The target is a DUF2887 domain-containing protein from Cyanophyceae.

Target sequence: MKTDILFYELIQEFPQIFFEVILGRSGKDSGAYEFRAPEIKQPSFRLDGLFATRAGFESEPLYFLEFQTYADDEFYDRFFAEIFLYFRQYRPPNKDWYGIVVYD

Starting binder sequence: QLYVLIFKSPSLALAEEDEEAEELFEELEELVDSDDEDIIEASRKLNRKLLKKQAKDSGRKIYRGPFYNHGNVVFPYFYVIKV

This is the structural model for those sequences.
């Protein structure tokens, strides 16, 4: 069992852990967010996870999340493509974002 | 051991400020049904454009981690966190 599967399930169930451990923010800040795994229309592009803001918190950034064992240049190019396509397909009102890659 | 790379990329408000960036976003969007290689190349163009607009910011940290040698992508704003 890969560590990323267990951690993915953990932060999905307990998002405050992501905010405290990964972001160094108060776990209470996770209350402004909802965890999603949105589809991208191109099937070969798939986001592992997204912390999207709930209504009223659109001034806060989006957090795009990926889990990797190791990554080459193609991974990062694909990750950016997924993020850019997300913004065009879903048109979220947020102006800022962070990309987060967790390596095990 | 976990390693976390956090990218702080330029705000997408840059696309609102730059007609060339908007054109690149439109190109990328039009390629959604194309081969992965075409989509990835369009993404590279867009990422380079956005990063050029941010290249002059002071105070950014550069960390030599597992990503130092992937020369197609430049991250003027990133942090590495060891967990």
């Amino acid at each position: 069992m890969k560590t990323d599967i267990l951690f993915y399930e953990l932060i999905q169930e307990f998002p405050q852990i992501f905010f405290e451990v990964i972001l160094g923010r108060s776990g209470k800040d996770s209350g402004a967010y909802e965890f999603r795994a949105p589809e991208i229309k191109q099937p070969s592009f798939r986001l592992d996870g997204l912390f999207a803001t709930r209504a009223g918190f659109e001034s806060e950034p989006l957090y795009f999340l990926e889990f990797q064992t190791y990554a080459d240049d193609e991974f990062y190019d694909r990750f950016f493509a997924e993020i850019f396509l997300y913004f065009r397909q879903y048109r979220p009102p947020n102006k800022d974002w962070y990309g987060i890659v967790v390596y095990d | 051991q976990l390693y976390v790379l956090i990218f702080k990329s330029p705000s997408l408000a840059l696309a609102e400020e730059d007609e060339e960036a908007e054109e690149l976003f439109e190109e990328l969007e039009e390629l959604v049904d194309s081969d992965d290689e075409d989509i990835i190349e369009a993404s590279r163009k867009l990422n380079r454009k956005l990063l050029k607009k941010q290249a002059k910011d002071s105070g950014r940290k550069i960390y030599r981690g597992p990503f130092y040698n992937h020369g197609n992508v430049v991250f003027p704003y990133f942090y590495v966190i060891k967990v």

The structures and binding effects described here, however plausible, are computed and have not been measured.

## Trial 1: E22K/L46T

The binder bearing E22K/L46T is predicted to fall far short of the parent sequence, here the starting design. In the parent, binder E22 forms a salt bridge with target R88, and binder L46 packs against target F84. The variant has no reliable binding pose. Lysine may repel R88, and threonine offers F84 less nonpolar surface, but their effects cannot be separated.

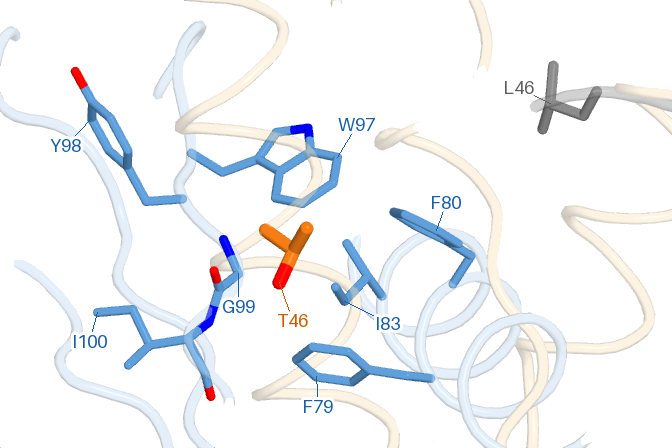
L46T overlaid on the parent's pose near target F79, F80 and I83, with the old side chain gray, the new one orange and target residues blue. In every panel, a dashed line is a polar contact in that particular model; the discussion ignores those that don't recur across predictions.

## Trial 2: L46F/N47D

The predicted effect of L46F/N47D is much weaker binding. Both positions lie on the binder's second helix and touch target F84, with N47 also reaching target F80. The variant cannot be placed with confidence. A bulkier ring may crowd this aromatic patch, and a charge would be costly to bury against it.

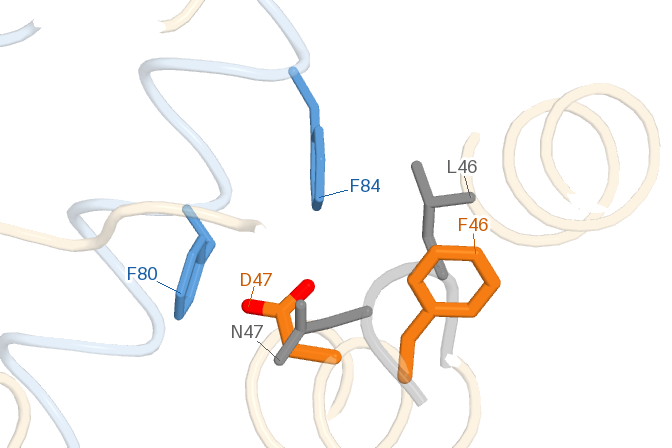
L46F/N47D overlaid on the parent's pose beside target F80 and F84.

## Trial 3: L46A/L50F

Judged against the parent sequence, the predicted effect of L46A/L50F is a large reduction in binding. The two leucines sit a helical turn apart, both against target F84. Shrinking one and enlarging the other leaves no dependable pose, which suggests that shape matters here as well as hydrophobicity. The starting design remains the parent.

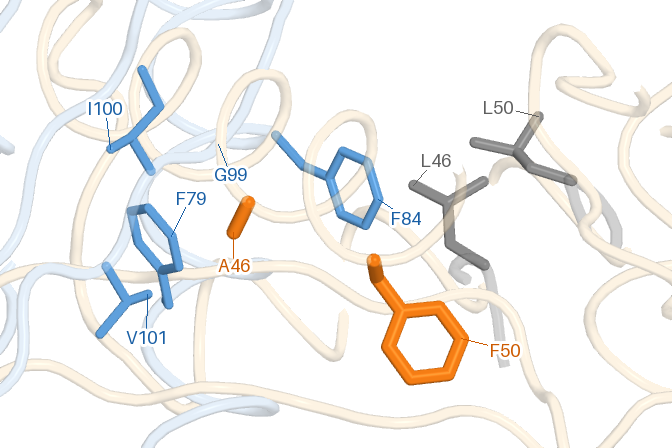
L46A/L50F overlaid on the parent's pose near target F79, F84 and I100.

## Trial 4: S9G

The S9G change increases the binder's predicted affinity. Serine, just past the binder's first strand, rests against target W97. Glycine instead forms a backbone-to-backbone hydrogen bond with W97, and binder P10 gains a backbone hydrogen bond to the same residue. Binder L12 shifts from target W97 to K95, while binder S43 loses its hydrogen bond to the backbone of target D77.

Glycine's conformational freedom probably lets the chain pair further along the target's strand. S9G is carried forward into the parent sequence.

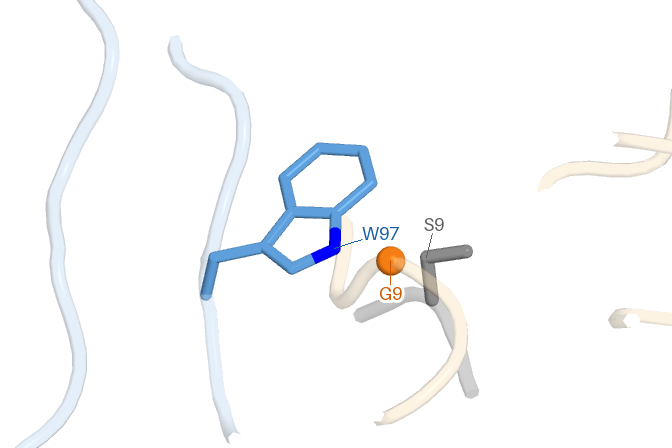
S9G beside target W97.

## Trial 5: F25E/D36Y

Carrying F25E/D36Y, the binder is predicted to bind more weakly than the parent sequence. F25, on its first helix, packs against target F84 and R88. Glutamate gives up F84 and forms a salt bridge with R88, while binder E22 loses its own, so the charge pair is merely relocated.

On the second helix, tyrosine at 36 touches target S44 and F45 but lacks aspartate's hydrogen bond to S44 and salt bridge with target R78. Either change could be responsible, and neither is kept.

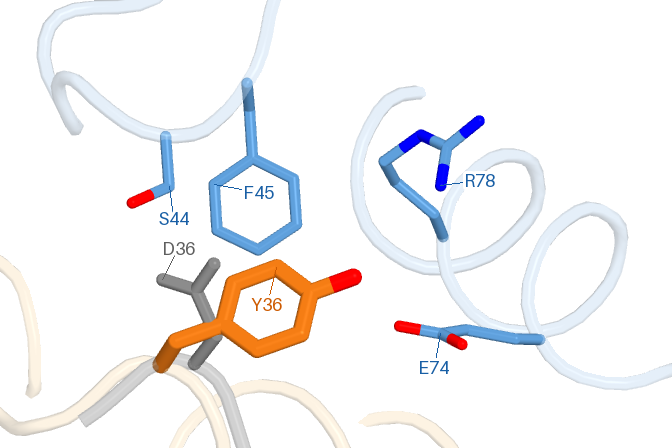
D36Y beside target S44, F45 and R78.

## Trial 6: V32A

The binder bearing V32A is predicted to perform far below the parent sequence. V32 lies in the loop between the binder's first two helices and only grazes target Q42, yet the alanine variant has no trustworthy pose. That slight contact does not explain the result. Valine may help hold the loop in shape.

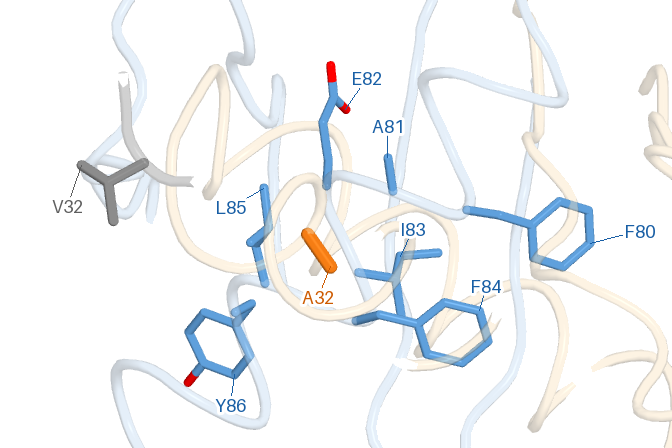
V32A overlaid on the parent's pose near target A81, F84 and L85.

## Trial 7: H70K

H70K is expected to make binding neither stronger nor weaker. The histidine, in a binder loop, packs against target D73 and Y76, whereas lysine makes no lasting contact. Elsewhere, binder K8 gains a salt bridge with target D96. The histidine's contacts appear dispensable or readily offset, and the parent is unchanged.

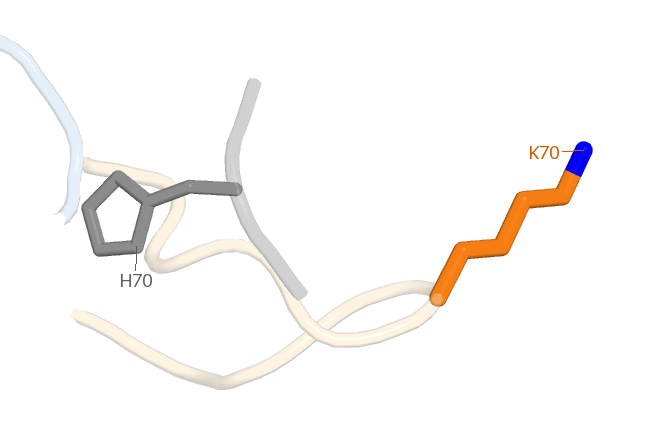
H70K with the old binder overlaid on the new pose and no target residue close enough to draw.

## Trial 8: P10L/A13L

Relative to the parent sequence, P10L/A13L sharply reduces predicted binding. In the loop after the binder's first strand, P10 packs on target W97 and hydrogen-bonds to it through the backbone, while A13 touches target K95. No convincing pose emerges for the variant. Losing proline's rigidity or adding bulk at either site could unsettle this loop.

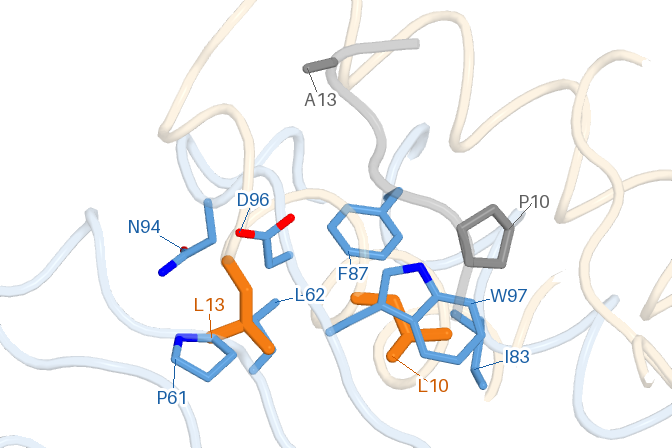
P10L/A13L overlaid on the parent's pose near target F87, D96 and W97.

## Trial 9: R44K/N69K

The R44K/N69K change greatly decreases the binder's computed affinity. R44, on the second helix, packs against target D77 and forms a salt bridge with it, while binder loop residue N69 only brushes target D73. The variant's placement is uncertain. Lysine preserves the charge at 44 but lacks arginine's flat, branched hydrogen-bonding group. That may matter, although N69K could equally be the cause.

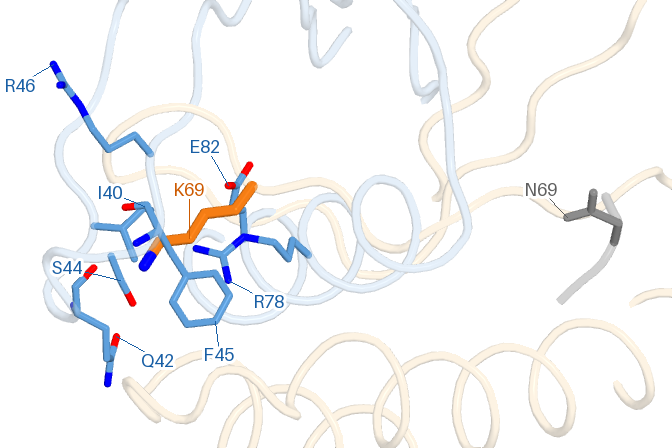
N69K overlaid on the parent's pose near target S44, F45 and R78.

## Trial 10: Y3P/A13S

With Y3P/A13S, the binder is predicted to bind about as well as the parent sequence. Proline keeps the backbone hydrogen bond between binder position 3 and target Y103 and adds packing against that residue. Serine at 13 has only a faint contact with target K95, where alanine packs. Binder K8 gains a salt bridge with target D96, and binder H70 leaves target D73. These small shifts may cancel, and the pair is not kept.

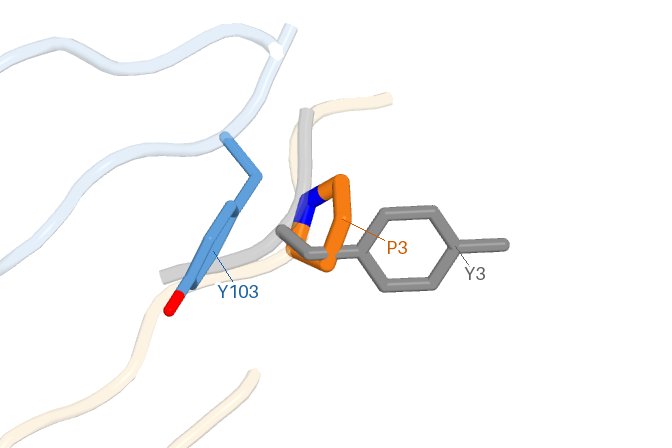
Y3P beside target Y103.

## Trial 11: D36I

The binder bearing D36I is predicted to match the parent sequence. Isoleucine packs against target S44 and F45, giving up the hydrogen bond to S44 and the salt bridge with target R78. Nearby, binder V32 reaches target L85 and binder S34 gains a backbone hydrogen bond to target Q42, though binder I40 leaves F45. The new contacts may compensate for the lost ones, so the charge at 36 seems optional. The parent retains aspartate.

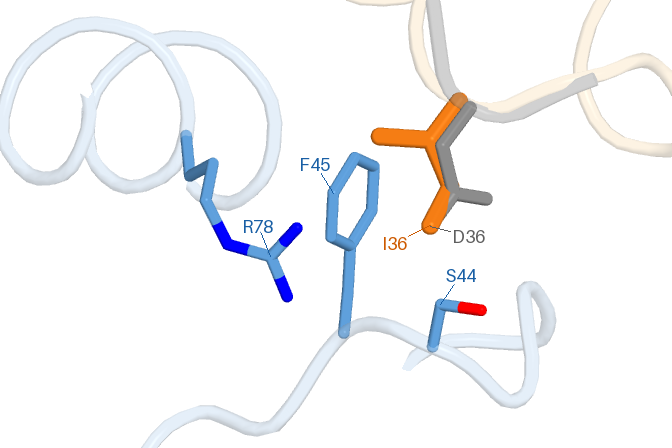
D36I beside target S44, F45 and R78.

## Trial 12: F25I

The computed effect of F25I is weaker binding. Isoleucine still touches target R88 but no longer reaches target F84. Binder L12 picks up F84 while losing its packing and backbone hydrogen bond with target K95, and binder S11 loses its hydrogen bond to target D96. A new contact between binder I39 and target L85 does not appear to compensate.

Glutamate at 25 also loses F84 in trial 5, which suggests that phenylalanine's reach to that ring is valuable. F25 stays.

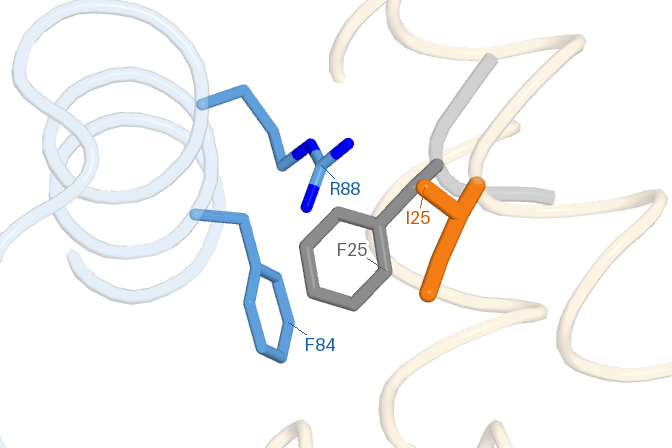
F25I beside target F84 and R88.

## Trial 13: K8P

Judged against the parent sequence, the predicted effect of K8P is neutral. At the end of the binder's first strand, proline packs against target Y98 as lysine does. Binder L2, I6 and F7 lose contact with target T3, I22 and F79, respectively, at no evident cost. Position 8 apparently needs no charge, but the change is not adopted.

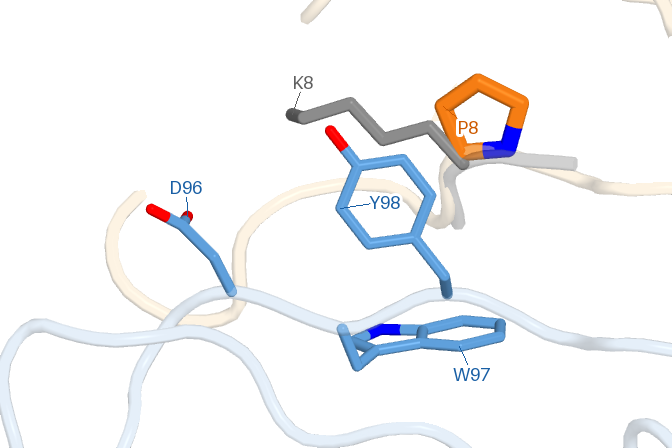
K8P beside target D96, W97 and Y98.

## Trial 14: Y3P/L28M

The Y3P/L28M change raises the binder's predicted affinity. Proline again adds packing on target Y103 while keeping the backbone hydrogen bond. On the first helix, methionine retains leucine's contacts with target F84 and L85 and also reaches A81. Binder D33, S34 and D36 all gain hydrogen bonds to target Q42, while binder H70 and V73 lose contact with target D73 and F80, respectively.

The longer, flexible methionine may seat the helix and the following loop better. Y3P is part of a neutral pair in trial 10, but L28M is never tested alone, so the gain belongs to the combination. Both changes join S9G in the parent sequence.

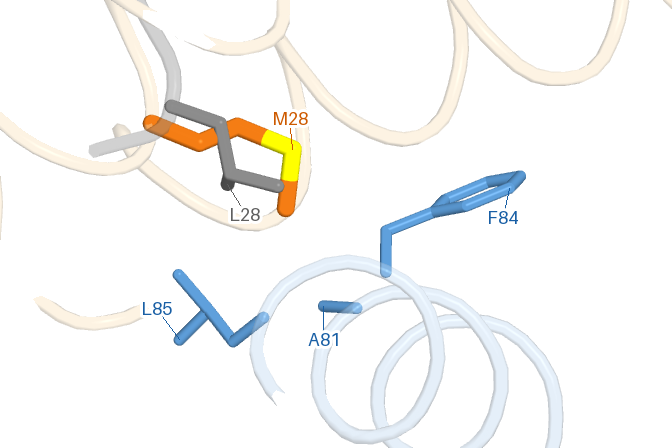
L28M beside target A81, F84 and L85.

## Trial 15: F7I/I40L

Carrying F7I/I40L, the design is predicted to be a weaker binder than the new parent sequence. Binder F7 reaches from the first strand to target Y76, F79, F80, W97 and G99. Isoleucine keeps the backbone hydrogen bond to G99 and all of this packing except W97. Leucine at 40 retains target D77 and R78 and adds F45.

Binder I6 and N47 also lose their packing on target I22 and F80, respectively, and binder S11 loses its hydrogen bond to target K95. Poorer filling of the aromatic pocket is a plausible cause, though I40L may contribute. Neither change is kept.

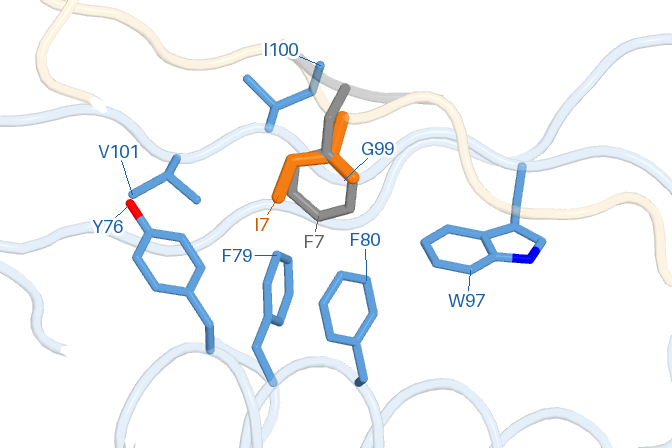
F7I among target Y76, F79, F80, W97 and G99.

## Trial 16: Y68F

The binder bearing Y68F is expected to perform like the parent sequence. Neither residue at this loop position makes a persistent target contact, so the hydroxyl probably contributes little to predicted binding. The parent keeps tyrosine.

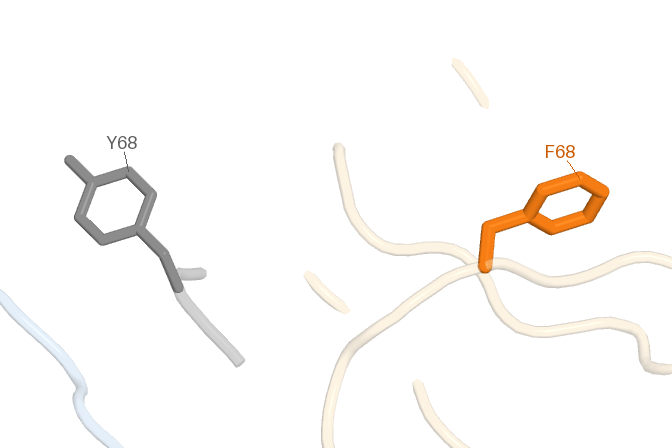
Y68F with the old binder overlaid on the new pose and no target residue close enough to draw.

## Trial 17: P10I/D33G

P10I/D33G is predicted to make binding much weaker. In the parent, binder P10 packs on target W97 and makes a backbone hydrogen bond to it, and binder D33 makes one to target Q42. The variant yields no reliable pose. Replacing proline or introducing glycine could loosen the loop that presents each backbone. This echoes trial 8, although P10 is not changed alone in either trial.

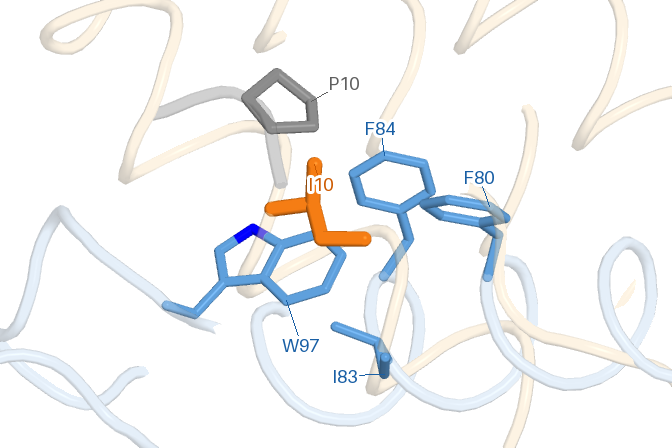
P10I overlaid on the parent's pose near target F80, F84 and W97.

## The final design and what the target favors

The best design overall carries Y3P/S9G/L28M. It has a confidently modelled interface and is predicted to bind far better than the starting design.

Final binder sequence: QLPVLIFKGPSLALAEEDEEAEELFEEMEELVDSDDEDIIEASRKLNRKLLKKQAKDSGRKIYRGPFYNHGNVVFPYFYVIKV

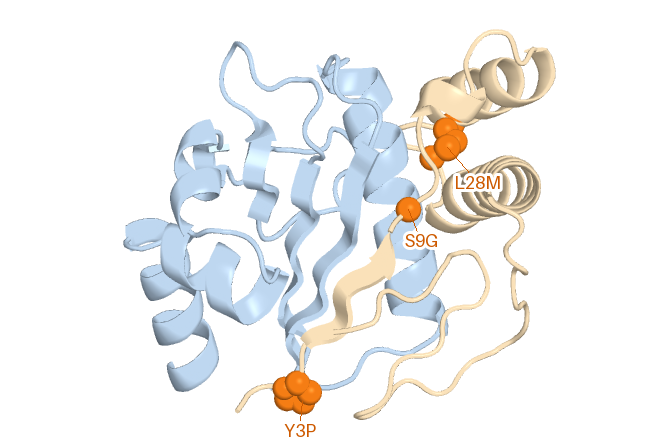
The final complex, with the target pale blue, the binder pale orange and the side chains that differ from the start as orange spheres.

The predictions favor a binder that pairs its backbone with the target strand from W97 to Y103, with a further hydrogen bond at target K95. Glycine at binder position 9 extends that pairing, and proline at 10 appears worth keeping. Phenylalanine at binder 7 suits the pocket formed by target Y76, F79, F80 and W97.

On the target's helical face, they favor closely fitted, uncharged side chains around F84: binder F25, M28, L46, N47 and L50. Complementary charges border this patch, with binder E22 and E29 facing target R88 and binder R44 facing target D77. Target Q42 accepts or donates hydrogen bonds along binder positions 33 to 36, next to V32, which should be retained.

Binder positions 8, 36, 68 and 70 tolerate at least one substitution each, with no predicted gain. The predictions argue against shrinking F25 or V32 and, less certainly because the changes come in pairs, against replacing F7, P10 or R44, reversing the charge at 22, or altering the size or polarity of binder residues 46, 47 and 50.